The target is dTDP-glucose 4,6-dehydratase, an enzyme of nucleotide-sugar metabolism.

Target sequence: MMPMAAFSPRGESRTPWDRVLVTGGAGFLGSHLCTRLLDAGAEVDCLDNLSTGRAEKVAHLAGRPGFRFLERDISEPGCADALTGPYDLVLHLAGPASPAARPERPVQALDAGSLGTRTALAVADRDGARFLLASSPPPNPGARGDVLDEADPVGPHRACAEAVRFAEALVAAHAGAHGSNAGIVRLFAGYGPGMPADDGATPAALIEQALAGRPVTVPGDGSGTHPLCYVDDMVDGVLLVAAGRSVRPVDIGGDEEPTGAEIARLVIELTGSDSPLEFVEDPGDGHVPPRPVTGFAREIFGWLPSVTWQDGLERTVAAFRGRREPFPAPDGETTDGRAGEEWWA

The site combines the target's N-terminal loop, a basic loop carrying R245 and R248, and a short helical stretch where E299 sits among the hydrophobic F296, I300 and F301. The binder is a helical minibinder of 91 residues that meets this surface mainly through helices 1 and 4.

Starting binder sequence: GNDEDEELDEEVKRILKDPEFQKVREELKKEITERFEKAVEKDPSEEELKKLKKEFEELIDEKIYKRFGYELSVLLLNWLDLMFFAYKRSR

The two are predicted to dock like this:
Amino acid sequence: MMPMAAFSPRGESRTPWDRVLVTGGAGFLGSHLCTRLLDAGAEVDCLDNLSTGRAEKVAHLAGRPGFRFLERDISEPGCADALTGPYDLVLHLAGPASPAARPERPVQALDAGSLGTRTALAVADRDGARFLLASSPPPNPGARGDVLDEADPVGPHRACAEAVRFAEALVAAHAGAHGSNAGIVRLFAGYGPGMPADDGATPAALIEQALAGRPVTVPGDGSGTHPLCYVDDMVDGVLLVAAGRSVRPVDIGGDEEPTGAEIARLVIELTGSDSPLEFVEDPGDGHVPPRPVTGFAREIFGWLPSVTWQDGLERTVAAFRGRREPFPAPDGETTDGRAGEEWWA
Amino acid sequence: GNDEDEELDEEVKRILKDPEFQKVREELKKEITERFEKAVEKDPSEEELKKLKKEFEELIDEKIYKRFGYELSVLLLNWLDLMFFAYKRSR
């Protein structure tokens, strides 16, 4: 008798994993992953050094059977000794693509890409676990990454880019071409409840402006498009890729492309704010936000994102209304104001 | 970059619709399913299951990977993993 049921990351389906390590588990995406895995019956070890993660994001999981929080840094020597397992899955979100790997701290970013990734891989190898690296989009045509300033070839932005490239190469070398336990998911701009506020033109920033009655500010004429992926869909994609095998990086990101002006107008409407919409100076270097190529996720892993950007934004506004204080921006602060725009806009 | 990824995605979509691939996939799934069902009637040990799974992985490599490429083999390997997972949970 052959089973007919398929794994459904949102349904009431059982997970393929009994025990999961989530590094960066107190971050925006990590907290949603921890919650989803626990709700689906897995045990979860949440590892976070709280440099950008917030204990408040996983507070609702405290005391739940099967949840364990470990305040540790995956890049520090000896961290693996505290990770007793055995694990069936290692979701490595505390890598060089994480908010904690900021250009203002280039050595930390390089350590995350090298030492942290090696430690997380070693834990997965020790236990025979599936390993999944959360990575970031590569440079596209028109992306600044391909044309980094030659006058500063070793600047902090280069260090972050090299850390990501190194981590992906390390994982790929581990995995081989077939039957690998290690893989890579490239996460494009995500949004939803619990996303950190920053000073960019992110949905969180727009919502905070509107709720405070301040002008809602959008770069340029607001015609730039911003593919967005609601966090529940992003979690679905991560879990589907985790449940399968692939060394080839898998893009998870939004297919809809609302404009900045469209996002801002809906935020004003959803909040009921009297805030004016203001268009501010665009940094204006011809940059185009990276776009995911989702065919691999859709066709091979069965990823079916279902939350429209309007529905996701409504849910996000509701969550922000329920909080007294916004989550602070990640440590390392904003750089040139473009990191947030590239990440989601 | 993204151009290479887009070209690969379109190639995968084309192969998924190819009648020859569909025939090979259907025959392979039937063969694996029949062999798996026969094997589990004998209540195999975990060691025996691991060996059987490796044999099926090698068959997918021979029939799919070598003819149609890596991405299509991942499709079949994912299916294989779910089949063994479902059996283990039902036991």

Nothing is measured in a lab: every structure and every effect is a computed prediction.

## Variant 1: R89→M

Here R89→M sharply lowers predicted binding. On binder helix 4, R89 forms a salt bridge with target D18 and a hydrogen bond to the target T15 backbone, despite lying near the like-charged target R14. Methionine's side chain can make neither bond, which may explain why the variant cannot be placed reliably on the target.

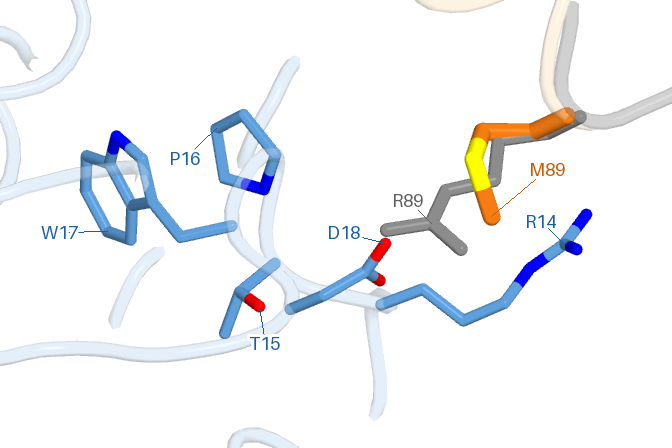
R89→M overlaid on the earlier design's pose near target R14, T15 and D18, with the old side chain gray, the new one orange and target residues blue. Throughout, dashed lines are the polar contacts of just the one model drawn; only those that persist from model to model count as bonds in the text.

## Variant 2: V74→W

What V74→W does to modelled binding is weaken it. Binder V74, on helix 4, rests against target I300. With tryptophan, the arrangement of the complex becomes uncertain, plausibly because the large indole does not fit where valine does.

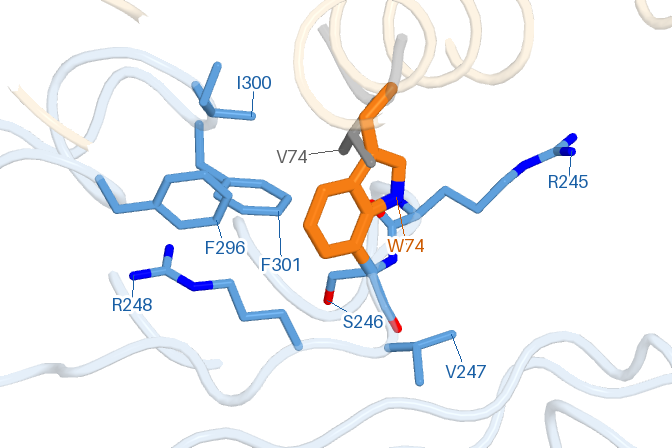
V74→W among target V247, F296, I300 and F301.

## Variant 3: E71→D

For E71→D, the predicted binding verdict is favorable. Either acid at this helix 4 position pairs with target R248 and lies against target F296, so the contacts do not explain the gain. Aspartate is one methylene shorter and may hold its charge in place more easily. D71 enters the working design.

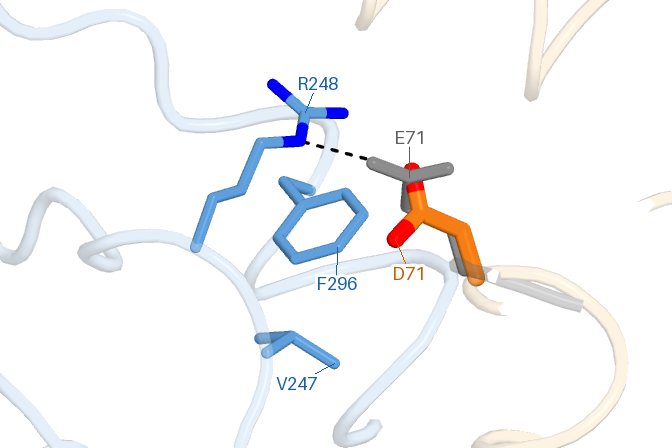
E71→D beside target V247, R248 and F296.

## Variant 4: N78→I

Here N78→I greatly reduces computed binding. Binder N78, on helix 4, sits against target G244 and hydrogen-bonds to the target R245 backbone. Isoleucine is branched and nonpolar, so it probably leaves that backbone without a partner. No dependable bound structure emerges.

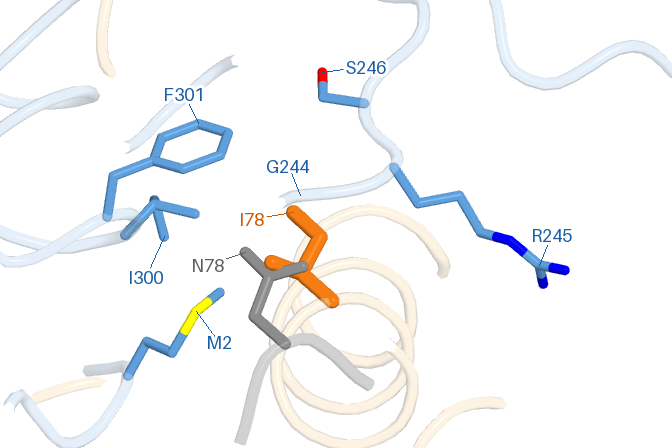
N78→I near target G244, R245, I300 and F301.

## Variant 5: N78→D

What N78→D does to predicted binding is weaken it severely, again leaving the binder's placement unclear. Aspartate keeps asparagine's shape but exchanges the hydrogen-donating amide for a negative charge. Together with the isoleucine result, this suggests that the target backbone around R245 needs the neutral amide, and that size or polarity alone is insufficient.

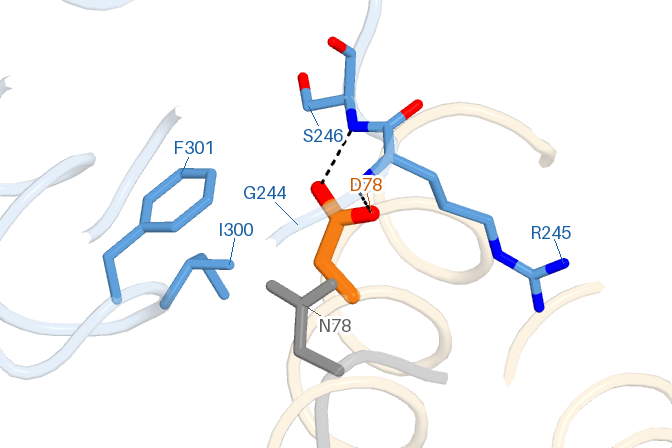
N78→D beside target G244, R245 and S246.

## Variant 6: L75→Y

For L75→Y, the verdict on modelled binding is unfavorable. Both side chains reach from helix 4 to target I300, so the contacts offer no clear cause. An aliphatic leucine may simply fit against isoleucine better than a rigid ring with a polar tip.

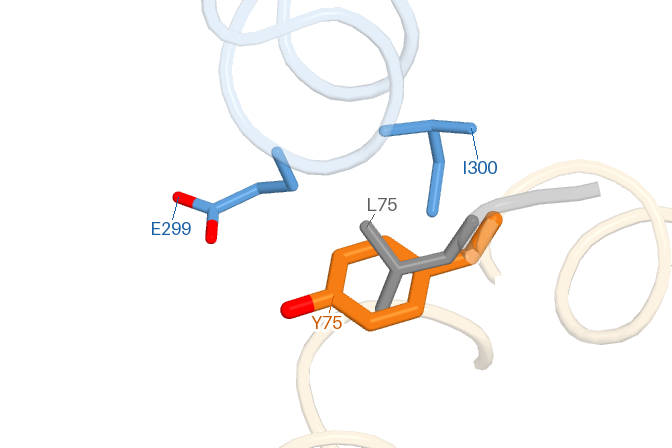
L75→Y next to target E299 and I300.

## Variant 7: V74→W

Here V74→W, now in the binder carrying D71, lowers predicted binding steeply. In this working design, valine nestles against target V247 and I300, whereas tryptophan gives no trustworthy complex. A loss in both backgrounds points to limited room at this position.

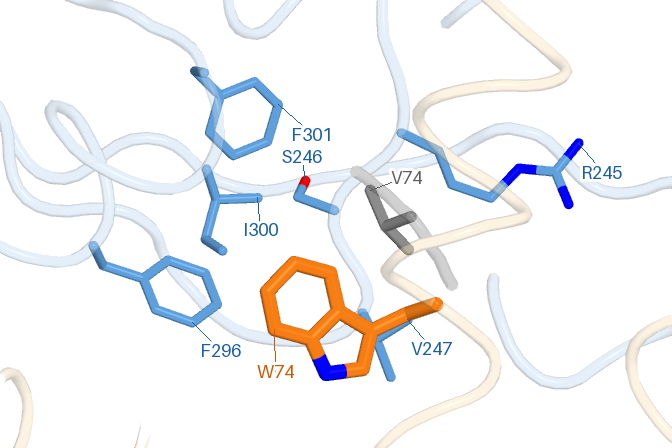
V74→W with target R245, V247, I300 and F301.

## Variant 8: K13→T

What K13→T does to computed binding is leave it about as is. On helix 1, lysine only grazes target G295, and threonine only grazes target E299. Binder F36 and Y87 pick up contact with target M2, without evident benefit. The position seems to contribute little, and K13 stays.

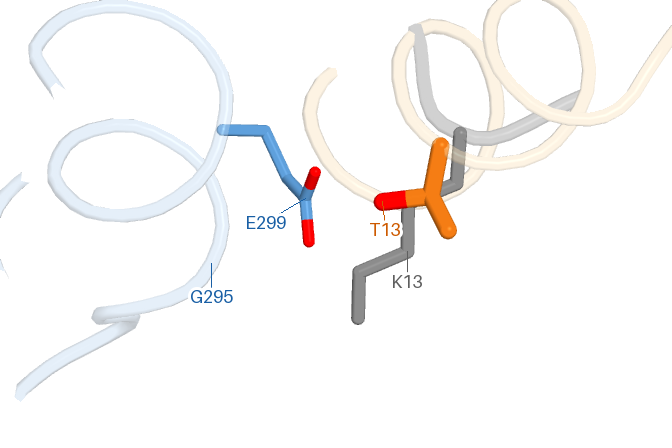
K13→T near target G295 and E299.

## Variant 9: L16→Y

For L16→Y, the predicted effect on binding is unfavorable. Binder L16, on helix 1, leans on target E299, which tyrosine hardly reaches despite its size. The ring may be too rigid to settle there. New contacts from binder D61 and L77 to target H178 apparently do not compensate.

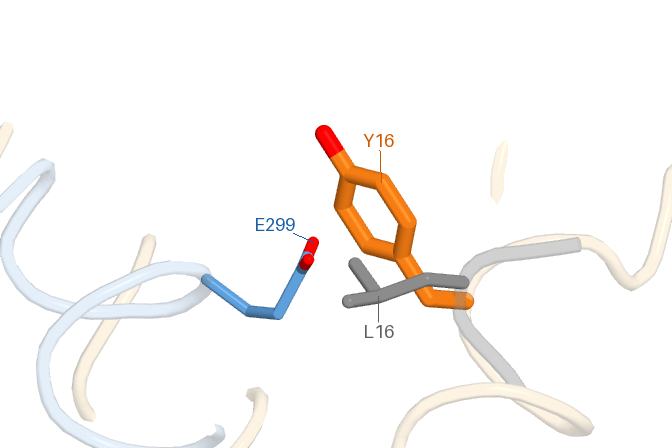
L16→Y beside target E299.

## Variant 10: L16→R

Here L16→R keeps modelled binding steady. Arginine replaces leucine's packing with a salt bridge to target E299 and a hydrogen bond to its backbone, while binder D71 gains packing against target R248. The cost of desolvating and ordering a flexible, charged side chain may cancel these gains. The working design keeps L16.

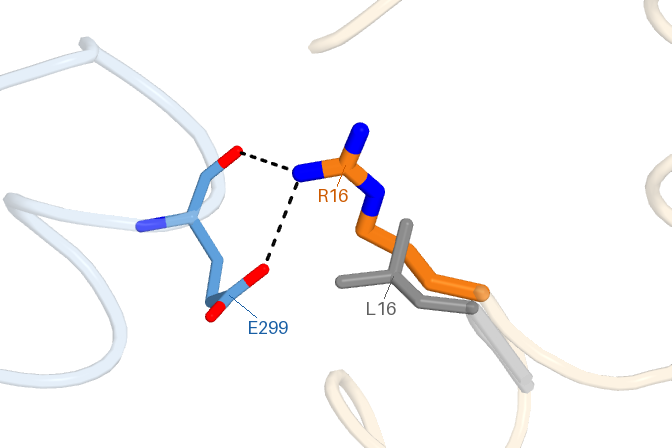
L16→R beside target E299.

## Variant 11: L82→R

What L82→R does to predicted binding is strengthen it. Leucine on helix 4 merely brushes target A6 and F7, whereas arginine settles against A6. Elsewhere, binder D9 gains a salt bridge with target R248, and binder Y87 meets target M2. Arginine's length may help it reach the N-terminal loop, though the distant changes could also contribute. R82 is carried forward with D71.

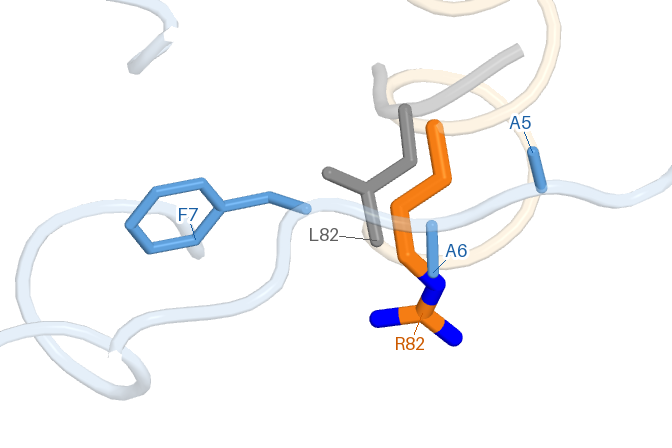
L82→R alongside target A5, A6 and F7.

## Variant 12: L8→D

For L8→D, the computed binding verdict is neutral. On helix 1, packing against target R248 becomes a salt bridge, but neighboring binder D9 loses its own bridge to that arginine. Binder Y70 also gains contact with target V247. One acid seems simply to take over from another, and L8 is retained.

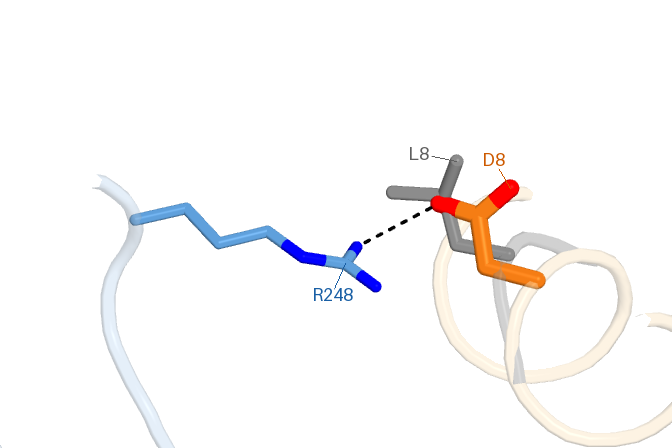
L8→D next to target R248.

## Variant 13: E57→T

Here E57→T lowers predicted binding. Binder E57 extends from helix 3 to form a salt bridge with target R245, which the short, uncharged threonine scarcely contacts. Binder Y87 also parts from target M2. The missing charge pair is the likeliest cause.

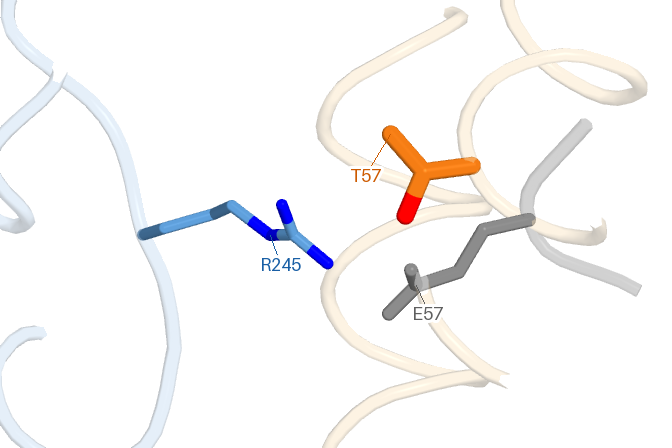
E57→T near target R245.

## Variant 14: K53→E

What K53→E does to modelled binding is leave it essentially unchanged. On helix 3, a positive charge close to target R245 gives way to a salt bridge. Binder Y70 gains contacts with target V247 and R248, but binder D9 loses its bridge to R248 and binder F85 leaves target T15. These shifts may balance, or target R245 may already have enough acidic partners. K53 stays.

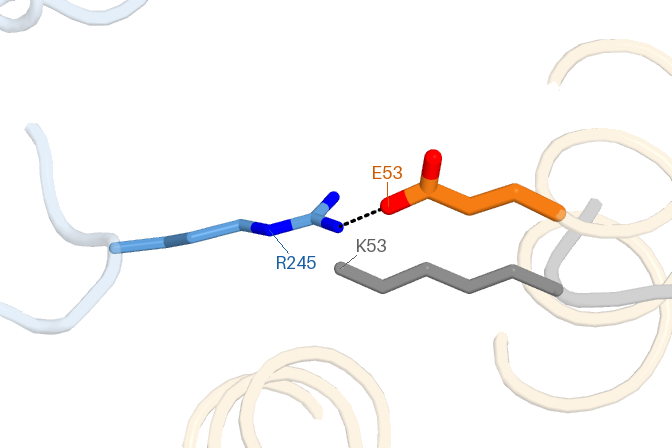
K53→E near target R245.

## Variant 15: D9→L

For D9→L, the predicted binding verdict is favorable. On helix 1, aspartate pairs with target R248, touches target V293 and G295, and hydrogen-bonds to the target backbone at G295 and F296. Leucine gives up the polar bonds and lies against G295 and F296.

Its neighbors rearrange too. Binder L8 moves from target R248 to F296, binder N2 hydrogen-bonds to the target R291 backbone, and binder K13 meets target E299. Binder D5 no longer sits near the like-charged target D251, while binder V12 loses contact with target I300. Hydrophobic burial and a reseated helix plausibly outweigh the lost bonds. L9 joins the working design.

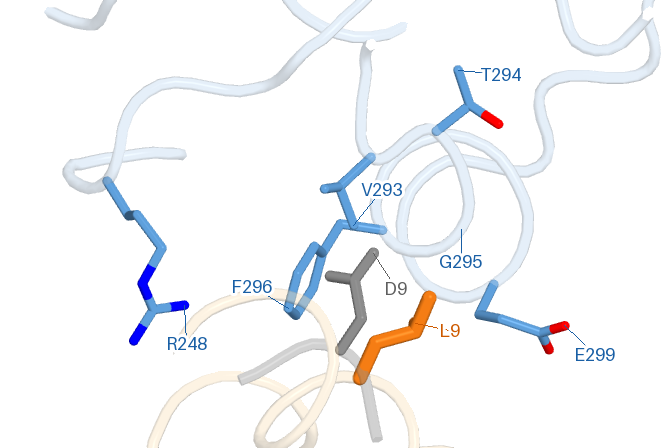
D9→L among target R248, V293, G295 and F296.

## The final design

The best design combines E71→D, L82→R and D9→L. It is predicted to bind far better than the start, and its interface is modelled with confidence.

Final binder sequence: GNDEDEELLEEVKRILKDPEFQKVREELKKEITERFEKAVEKDPSEEELKKLKKEFEELIDEKIYKRFGYDLSVLLLNWLDRMFFAYKRSR

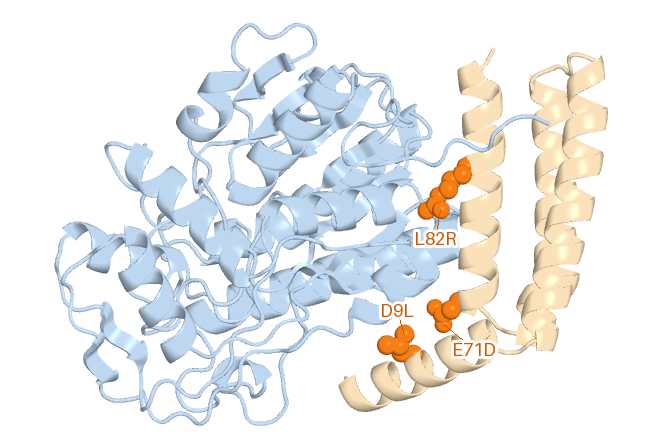
The whole final complex, with the target pale blue, the binder pale orange and the substituted binder side chains L9, D71 and R82 as orange spheres.

## What the target wants

The predictions favor a binder whose helix 4 lies between the target's basic loop and its hydrophobic patch. Aliphatic side chains at binder positions 74 and 75 suit target I300, and a neutral amide at binder 78 suits the backbone of target R245 and I300. On helix 1, leucine is preferred to aspartate at position 9, facing target G295 and F296.

Acids are favored opposite the target's arginines: binder E57 for R245, and the shorter aspartate at binder 71 for R248. Binder D81 also pairs with target R245, but is untested. Toward the target's N-terminal loop, arginine is preferred at binder 89 and 82, although neither shows a clear contact in the final model, so their roles are less certain.

The predictions argue against bulky aromatics at binder 16, 74 and 75, against isoleucine or aspartate at 78, and against removing the charge at 57 or 89. Salt bridges introduced at binder 8, 16 or 53 are tolerated but bring no predicted gain, so a new charge pair is not in itself a reason to expect tighter binding.